Substitutions in a minibinder against a Nannocystis DUF6892 protein

The target is a DUF6892 domain-containing protein from Nannocystis.

Target sequence: MSKFEALRDPALRLAVVETLSKARKLDLAKIPKATSQDRVNTKTLQALVSLAVPDQALAKIAELWWEGGGHKVQHQVWPLWHGEDDTFYVHSLAGIEGLAGLKKLTLATDADLQPLLQLPALRWARLLLAGGQAKSAVLGELRARKVEVIVERMDAVPKSARPLTERV

Starting binder sequence: MRRLRFIYNNYRYILELLRELEAEYERALARGASRREIKKFEKRIKQTREVLKRIAKRYEFLRRRYFRRRRR

Modelled complex:
Amino acid sequence: MSKFEALRDPALRLAVVETLSKARKLDLAKIPKATSQDRVNTKTLQALVSLAVPDQALAKIAELWWEGGGHKVQHQVWPLWHGEDDTFYVHSLAGIEGLAGLKKLTLATDADLQPLLQLPALRWARLLLAGGQAKSAVLGELRARKVEVIVERMDAVPKSARPLTERV
Amino acid sequence: MRRLRFIYNNYRYILELLRELEAEYERALARGASRREIKKFEKRIKQTREVLKRIAKRYEFLRRRYFRRRRR
């Protein structure tokens, strides 16, 4: 089983796919196009999360960014997603330790944070957390290991907090 | 309101998609694209605008409720 296949959560796999695609390390030309604008396109999702990703490519990922909304591959799966559910949340961090070179992580998650302690190169994390995760002992342990940890709540209003009004 | 950030990020991304779609539409007009192609653009633009309006209305509703709960 490849390290990519060990990533249990589909959203975590999507985050990896997006990172590698942006770095031109993964070709998405053969991914089936979405046939609906208003739902998860299952064929598109399955094609993306089933890509053959070499362990070598994962090892070179130094930064991973996934906030659960506004990502290119997420809009390939559900083009006009409303943003009001947890469809693109990371619900499990199982297998994330396969990203052996990961130094910087921005992640929206409601998962058990324990796997973060297995990231050997992690130096910086911005974690958008739900519920009581902000009190997780994992956060203190990361800080004790000199990882800079910034905790934000998923329900936080963006700093601009301005109306989204423009006539479109 | 655990999802305000996601709704905001999603709105911003779809707005950028709309801008790209509108630019493609203008280029199609300039090159004399077929009536069928032009109608496809118009339908996609209309659908995308309606979704953005719905998201914006929902975001503003939730944002206002969030501020009321946080006034303390």

Every structure and outcome here is a model's prediction, not an experimental measurement.

Y11E probably leaves the binder holding the target less tightly, according to the prediction. The binder's Tyr11, in its first helix, rests against the target's Leu164, whereas the mutant has no reliable docked position. A charged glutamate may be a poor neighbor for that leucine and the acidic Glu166 nearby. The starting design remains the incumbent, the best so far.

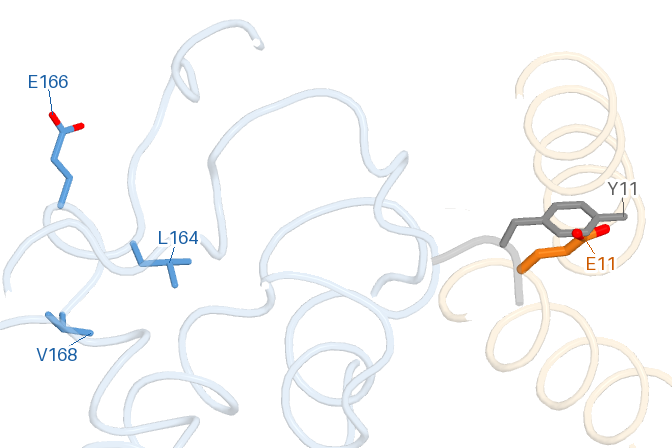
Y11E near the target's Leu164, Glu166 and Val168, with the old side chain gray, the new one orange and target residues blue. In every panel, a dashed line is a polar contact in that particular model; only those that persist from model to model count as bonds in the text.

Think of Y13I with Y59A as a predicted downgrade to binding. The binder's Tyr13 lies against the target's Gly70, Lys72 and His75, while Tyr59, in the second helix, touches the target's Leu164. With both rings gone, the model cannot place the binder confidently. Either loss could be responsible, and the pair is dropped.

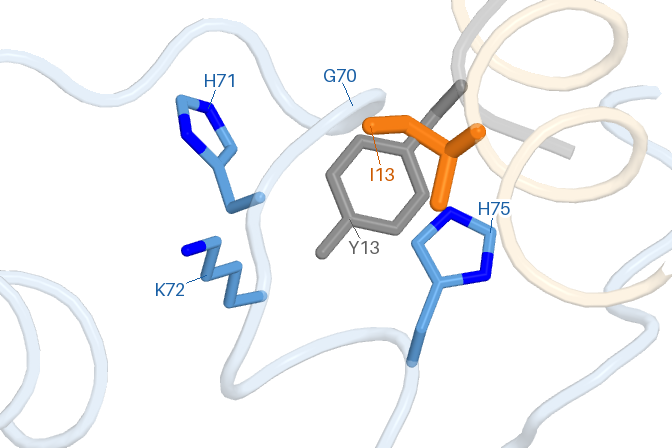
Y13I with the target's Gly70, His71, Lys72 and His75.

The N10W mutant is predicted to engage the target far less strongly than the incumbent does. The binder's Asn10 hydrogen bonds to the target's Gln74, His75 and Trp81 backbone. Tryptophan gives no dependable pose, which suggests that this polar site has little room for a large ring.

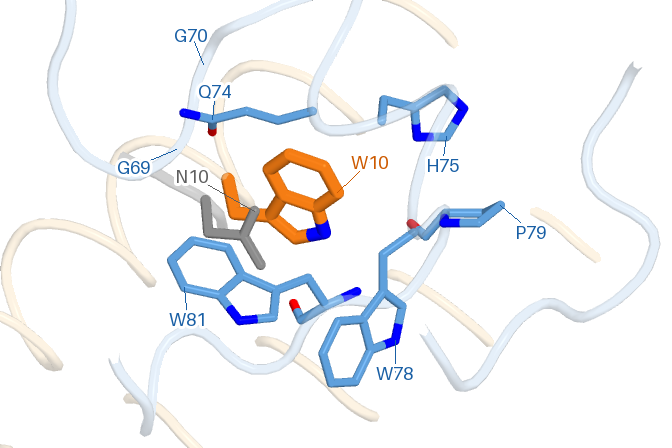
N10W with the target's Gln74, His75 and Trp81.

Upon Y13R and F67L together, the complex is expected to form less readily. The binder's Arg13 still meets the target's His75 but gives up Gly70 and Lys72, whose positive charge may make it an awkward neighbor. In the second helix, Leu67 only grazes the target's Val157, where Phe67 sat against it. Both sites lose packing, so neither can take the blame alone, and the incumbent stands.

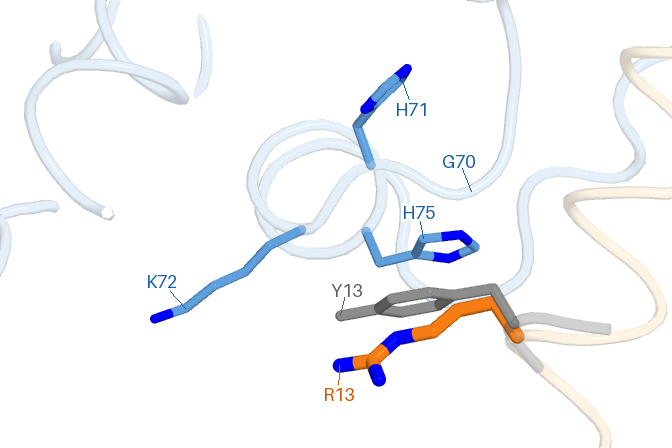
Y13R with the target's Gly70, Lys72 and His75.

Should the binder carry N10H and L18Y, its predicted affinity falls sharply. Histidine replaces the hydrogen-bonding Asn10, tyrosine replaces a leucine that only brushes the target's Val168, and no convincing complex emerges. Crowding at position 10 would agree with the tryptophan result, although Tyr18 may contribute.

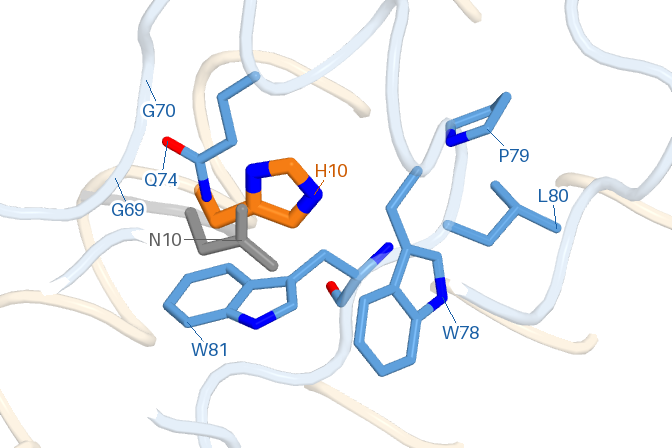
N10H with the target's Gly69, Gln74 and Trp81.

In the model, I7P probably loosens the binder's hold. Its Ile7 lies on the target's Gly83 and Glu84, but Pro7 keeps no consistent contact. The binder shifts, and its Arg3 loses a hydrogen bond to the Glu84 backbone. Proline cannot donate a backbone hydrogen bond, so it may disturb the first helix as well as removing packing.

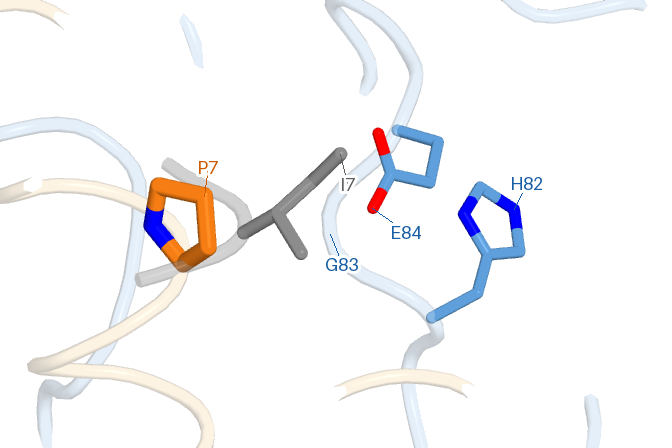
I7P with the target's His82, Gly83 and Glu84.

Think of L52M as roughly neutral for predicted binding. Leucine and methionine at this second-helix position both lean on the target's Val168. One hydrophobic side chain apparently serves as well as the other, and the incumbent keeps its leucine.

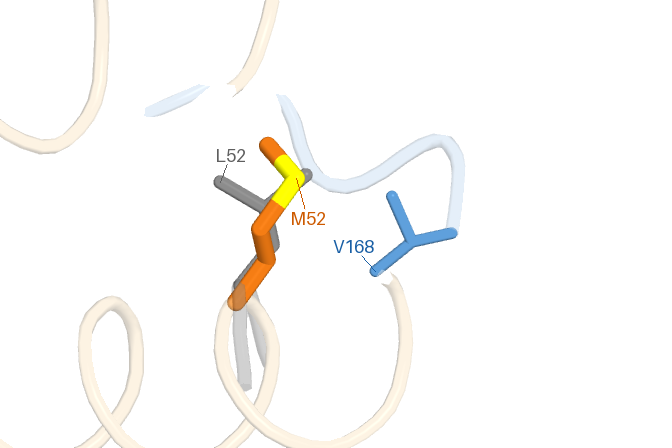
L52M with the target's Val168.

The V51A mutant is computed to engage the target more strongly than the incumbent does. Like the valine it replaces, the binder's Ala51 touches the target's Leu80. The binder's Thr48 now reaches Leu80 too, and its Phe6 picks up the target's Leu128. A smaller side chain, and one that favors helices, may let the second helix settle more comfortably. This mutant becomes the incumbent.

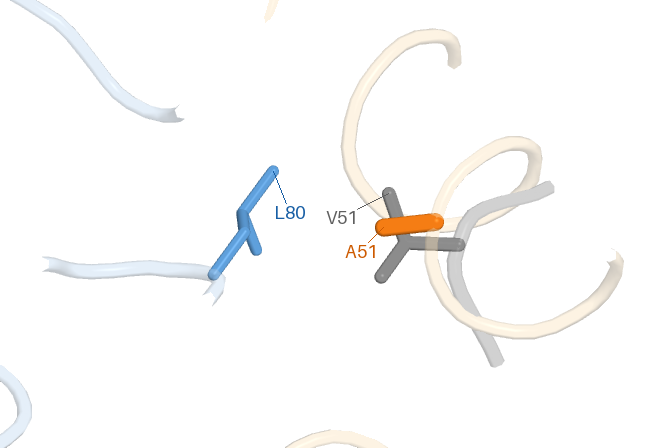
V51A with the target's Leu80.

Upon Y13H and R58I, the modelled complex forms much less readily. The binder's His13 retains the target's Gly70 and His75 but no longer reaches Lys72. In the second helix, Ile58 still touches the target's Glu84 but cannot make the salt bridge that Arg58 did. This mutant alone cannot tell us which loss matters, and both substitutions are discarded.

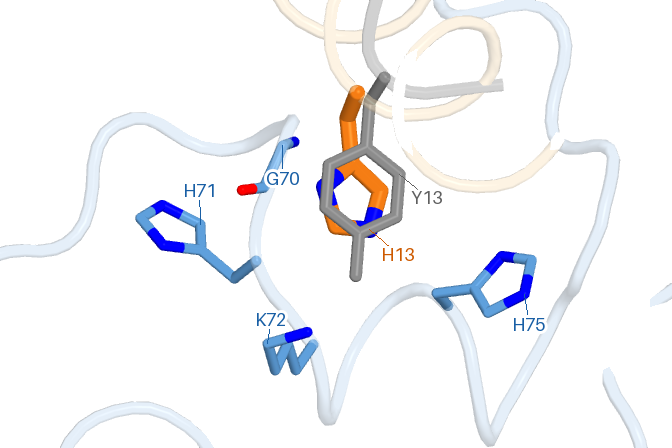
Y13H with the target's Gly70, Lys72 and His75.

Should the binder carry L4T, its expected affinity holds about steady. Leu4, early in the first helix, only skims the target's Pro158 and Ala161, while Thr4 settles against Val157. The binder's Tyr8 loses a hydrogen bond to the target's Arg162, so gains and losses may cancel. Leu4 stays.

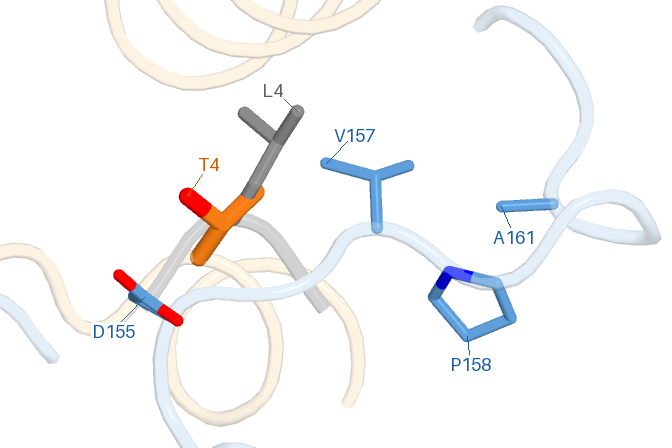
L4T with the target's Val157, Pro158 and Ala161.

Y59I probably leaves predicted binding about as tight as before. In the incumbent, Tyr59 touches the target's Arg162 and Leu164 and hydrogen bonds to the Arg162 backbone. Ile59 makes no lasting contact, the binder moves, and its Tyr8 and Tyr11 leave Leu164. The contacts do not explain why this costs so little, but the result casts suspicion on Y13I in the earlier pairing with Y59A. The incumbent is unchanged.

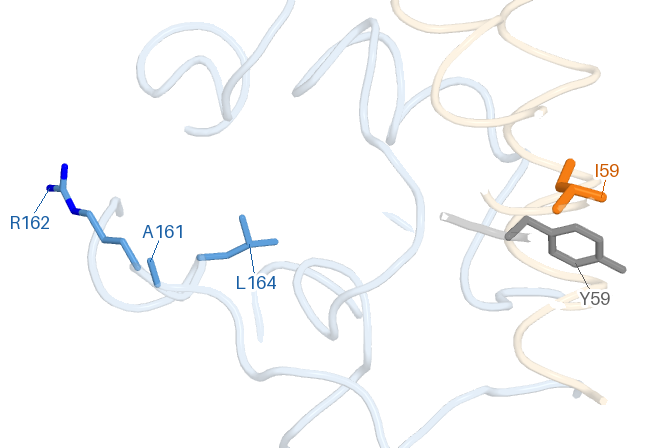
Y59I with the target's Ala161, Arg162 and Leu164.

Think of I14V as a downgrade to computed binding. The binder's Ile14, in the first helix, fits against the target's His75 and Leu80. Valine, one carbon smaller, scarcely reaches them or Pro79, and the binder's Thr48 also lets go of Leu80. This patch seems to need the full reach of isoleucine.

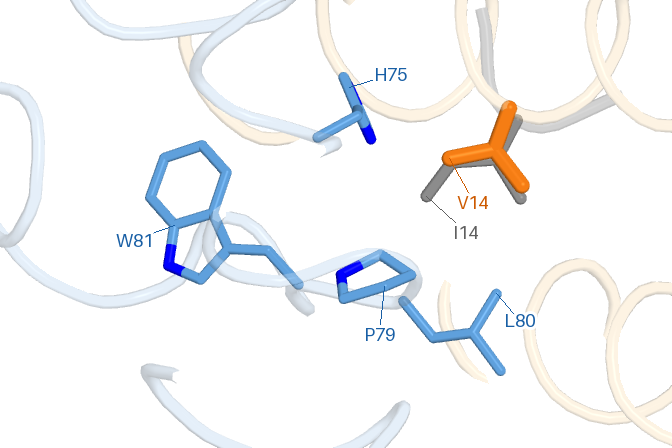
I14V with the target's His75, Pro79 and Leu80.

The N10Y mutant engages the target far less strongly than the incumbent in the prediction. The binder's Tyr10 finds plenty to touch, including the target's Gln74, His75 and Trp81, and it hydrogen bonds to the backbone of Trp78 and Pro79. However, the asparagine's bonds to His75 and the Trp81 backbone vanish, and the binder's Ile7 and Ile14 lose the target's Glu84 and Leu80, respectively. The ring seems to make its contacts at its neighbors' expense.

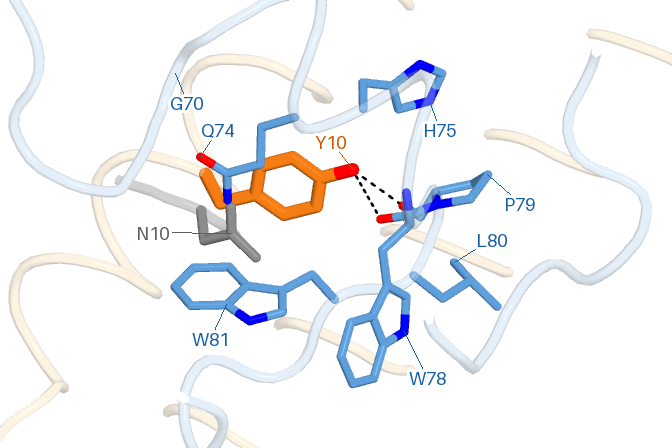
N10Y with the target's His75, Trp78, Pro79 and Trp81.

Upon I14P, the complex is predicted to form far less readily. The binder's Pro14 still touches the target's His75 and Leu80, but the pose changes and Phe6 comes away from the target's Glu67, Ala108 and Leu128. A proline within the helix plausibly bends it, spreading the damage beyond the substituted site.

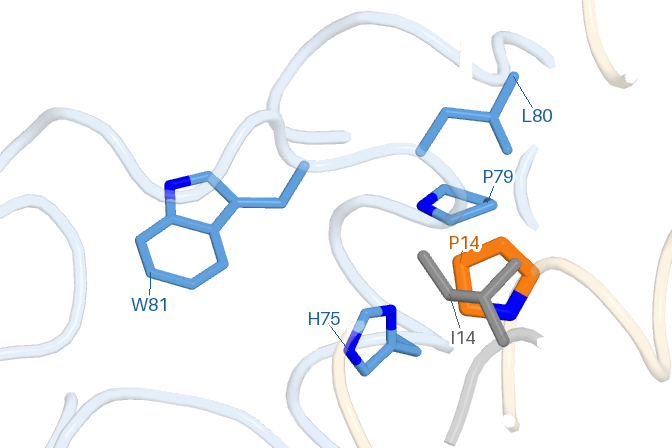
I14P with the target's His75, Pro79 and Leu80.

Should the binder carry R58I alone, its modelled affinity stays about level. Ile58 keeps touching the target's Glu84 without the salt bridge. The binder repositions, and its Arg3 and Arg2 form salt bridges with the target's Glu84 and Glu152, respectively, which may compensate. Arg58 is retained, but this mutant points to Y13H as the likely main cause of the earlier pair's large drop.

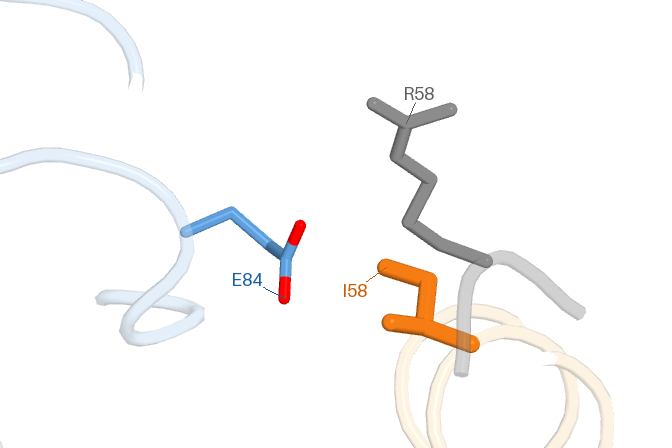
R58I with the target's Glu84.

I14W probably leaves the binder much more loosely bound, the model indicates. Trp14 keeps the isoleucine's contacts with the target's His75 and Leu80 and adds packing and a backbone hydrogen bond at Pro79. Meanwhile the binder's Thr48 loses Leu80, and its Phe6 trades the target's Ala108 and Leu128 for Trp81 and Gly83. Taken with valine and proline, this suggests that position 14 needs a particular size and shape.

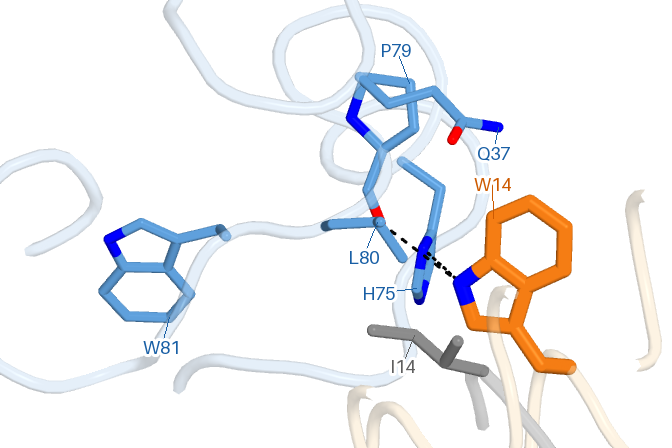
I14W with the target's His75, Pro79 and Leu80.

Think of A56L as an essentially neutral substitution for predicted binding. In the second helix, leucine makes proper contact with the target's Leu164, which alanine hardly reaches. That gain may be offset as the binder's Phe6 loses the target's Leu128 and its Tyr8 loses the hydrogen bond to Arg162. The incumbent keeps Ala56.

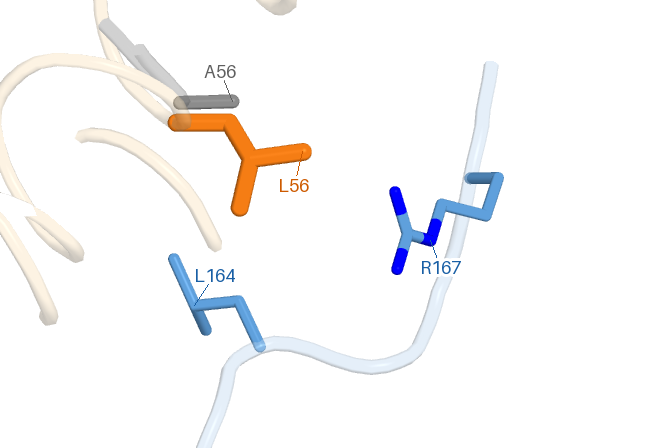
A56L with the target's Leu164 and Arg167.

The F6T mutant is expected to engage the target more strongly than the incumbent does. Phe6, in the first helix, spreads across the target's Glu67, Gly68, Tyr89, Ala108, Leu128 and Met154. Thr6 keeps only Gly68 of these and turns to Trp81 and Gly83, while the binder's Asn9 and Asn10 gain hydrogen bonds to the backbone of the target's Gly68 and Gly70, respectively. Removing the ring may let the helix approach this glycine-rich loop more closely. F6T joins V51A in the incumbent.

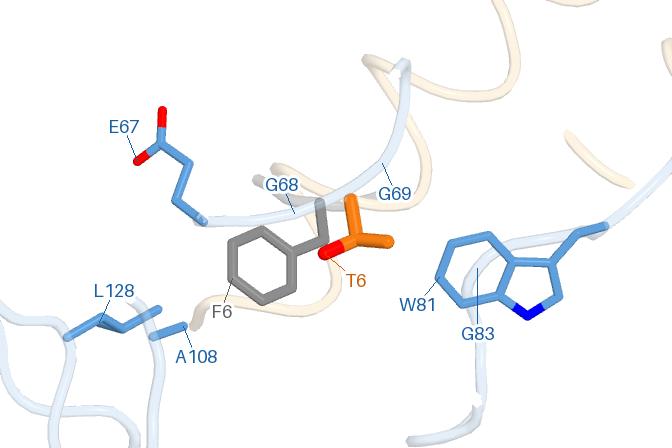
F6T with the target's Gly68, Trp81, Gly83 and Leu128.

Upon L4F and N10S, the computed complex forms more readily. The binder's Phe4 lies on the target's Ala156 and Val157, where Leu4 touched Pro158. Ser10 gives up the asparagine's hydrogen bonds to the target's Gly70 and His75 but preserves the one to the Trp81 backbone. The binder's Thr6 now bonds to the target's Gly83 backbone, and its Asn9 to Glu67. Better hydrophobic cover and a compact polar side chain are both plausible contributors, but neither substitution is tested alone. Both are kept.

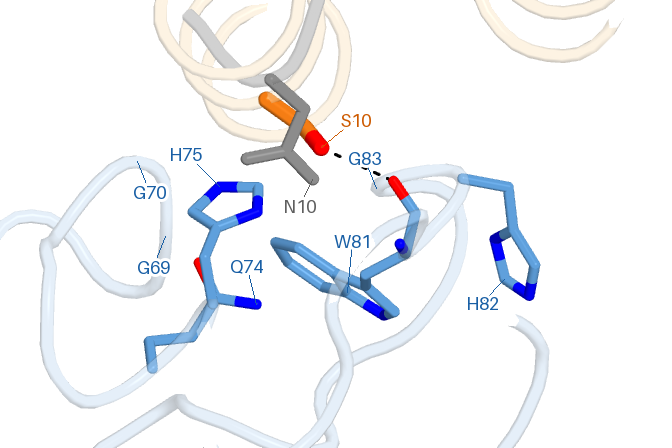
N10S with the target's Gly70, His75 and Trp81.

The best design overall carries L4F, F6T, N10S and V51A. It has a confidently modelled interface and is predicted to bind far better than the starting design.

Final binder sequence: MRRFRTIYNSYRYILELLRELEAEYERALARGASRREIKKFEKRIKQTREALKRIAKRYEFLRRRYFRRRRR

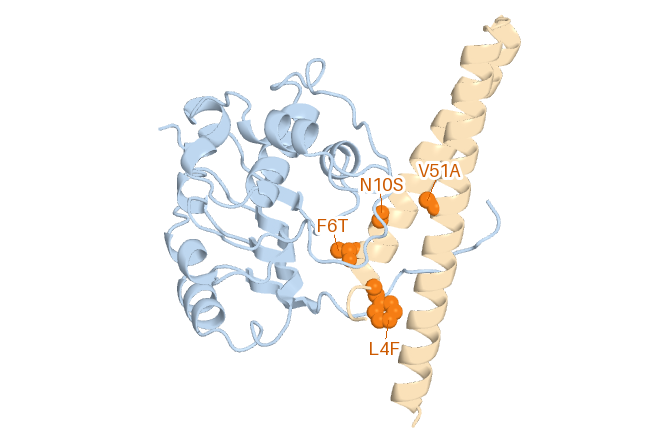
The final complex, with the target pale blue, the binder pale orange and the side chains that differ from the start as orange spheres.

The predictions favor a binder whose first helix lies close against the target's loops around Gly68 and Trp81. They prefer small polar side chains there: threonine at binder position 6, and asparagine or serine at 10, bonding to the Trp81 backbone. Around these, they favor Ile7 on the target's Gly83 and Glu84, Tyr11 by Leu164, Tyr13 across Gly70, Lys72 and His75, and Ile14 on His75 and Leu80. Phenylalanine at 4 suits the best design, though its separate contribution is unknown.

The second helix looks more tolerant. Alanine at 51 is favored against the target's Leu80, while the single substitutions tried at 52, 56, 58 and 59 make little predicted difference. The predictions argue against rings at 10, proline at 7 or 14, glutamate at 11, shrinking or enlarging Ile14 and, less certainly, replacing Tyr13. Throughout, they favor a side chain that lets its neighbors fit over one that merely touches more of the target.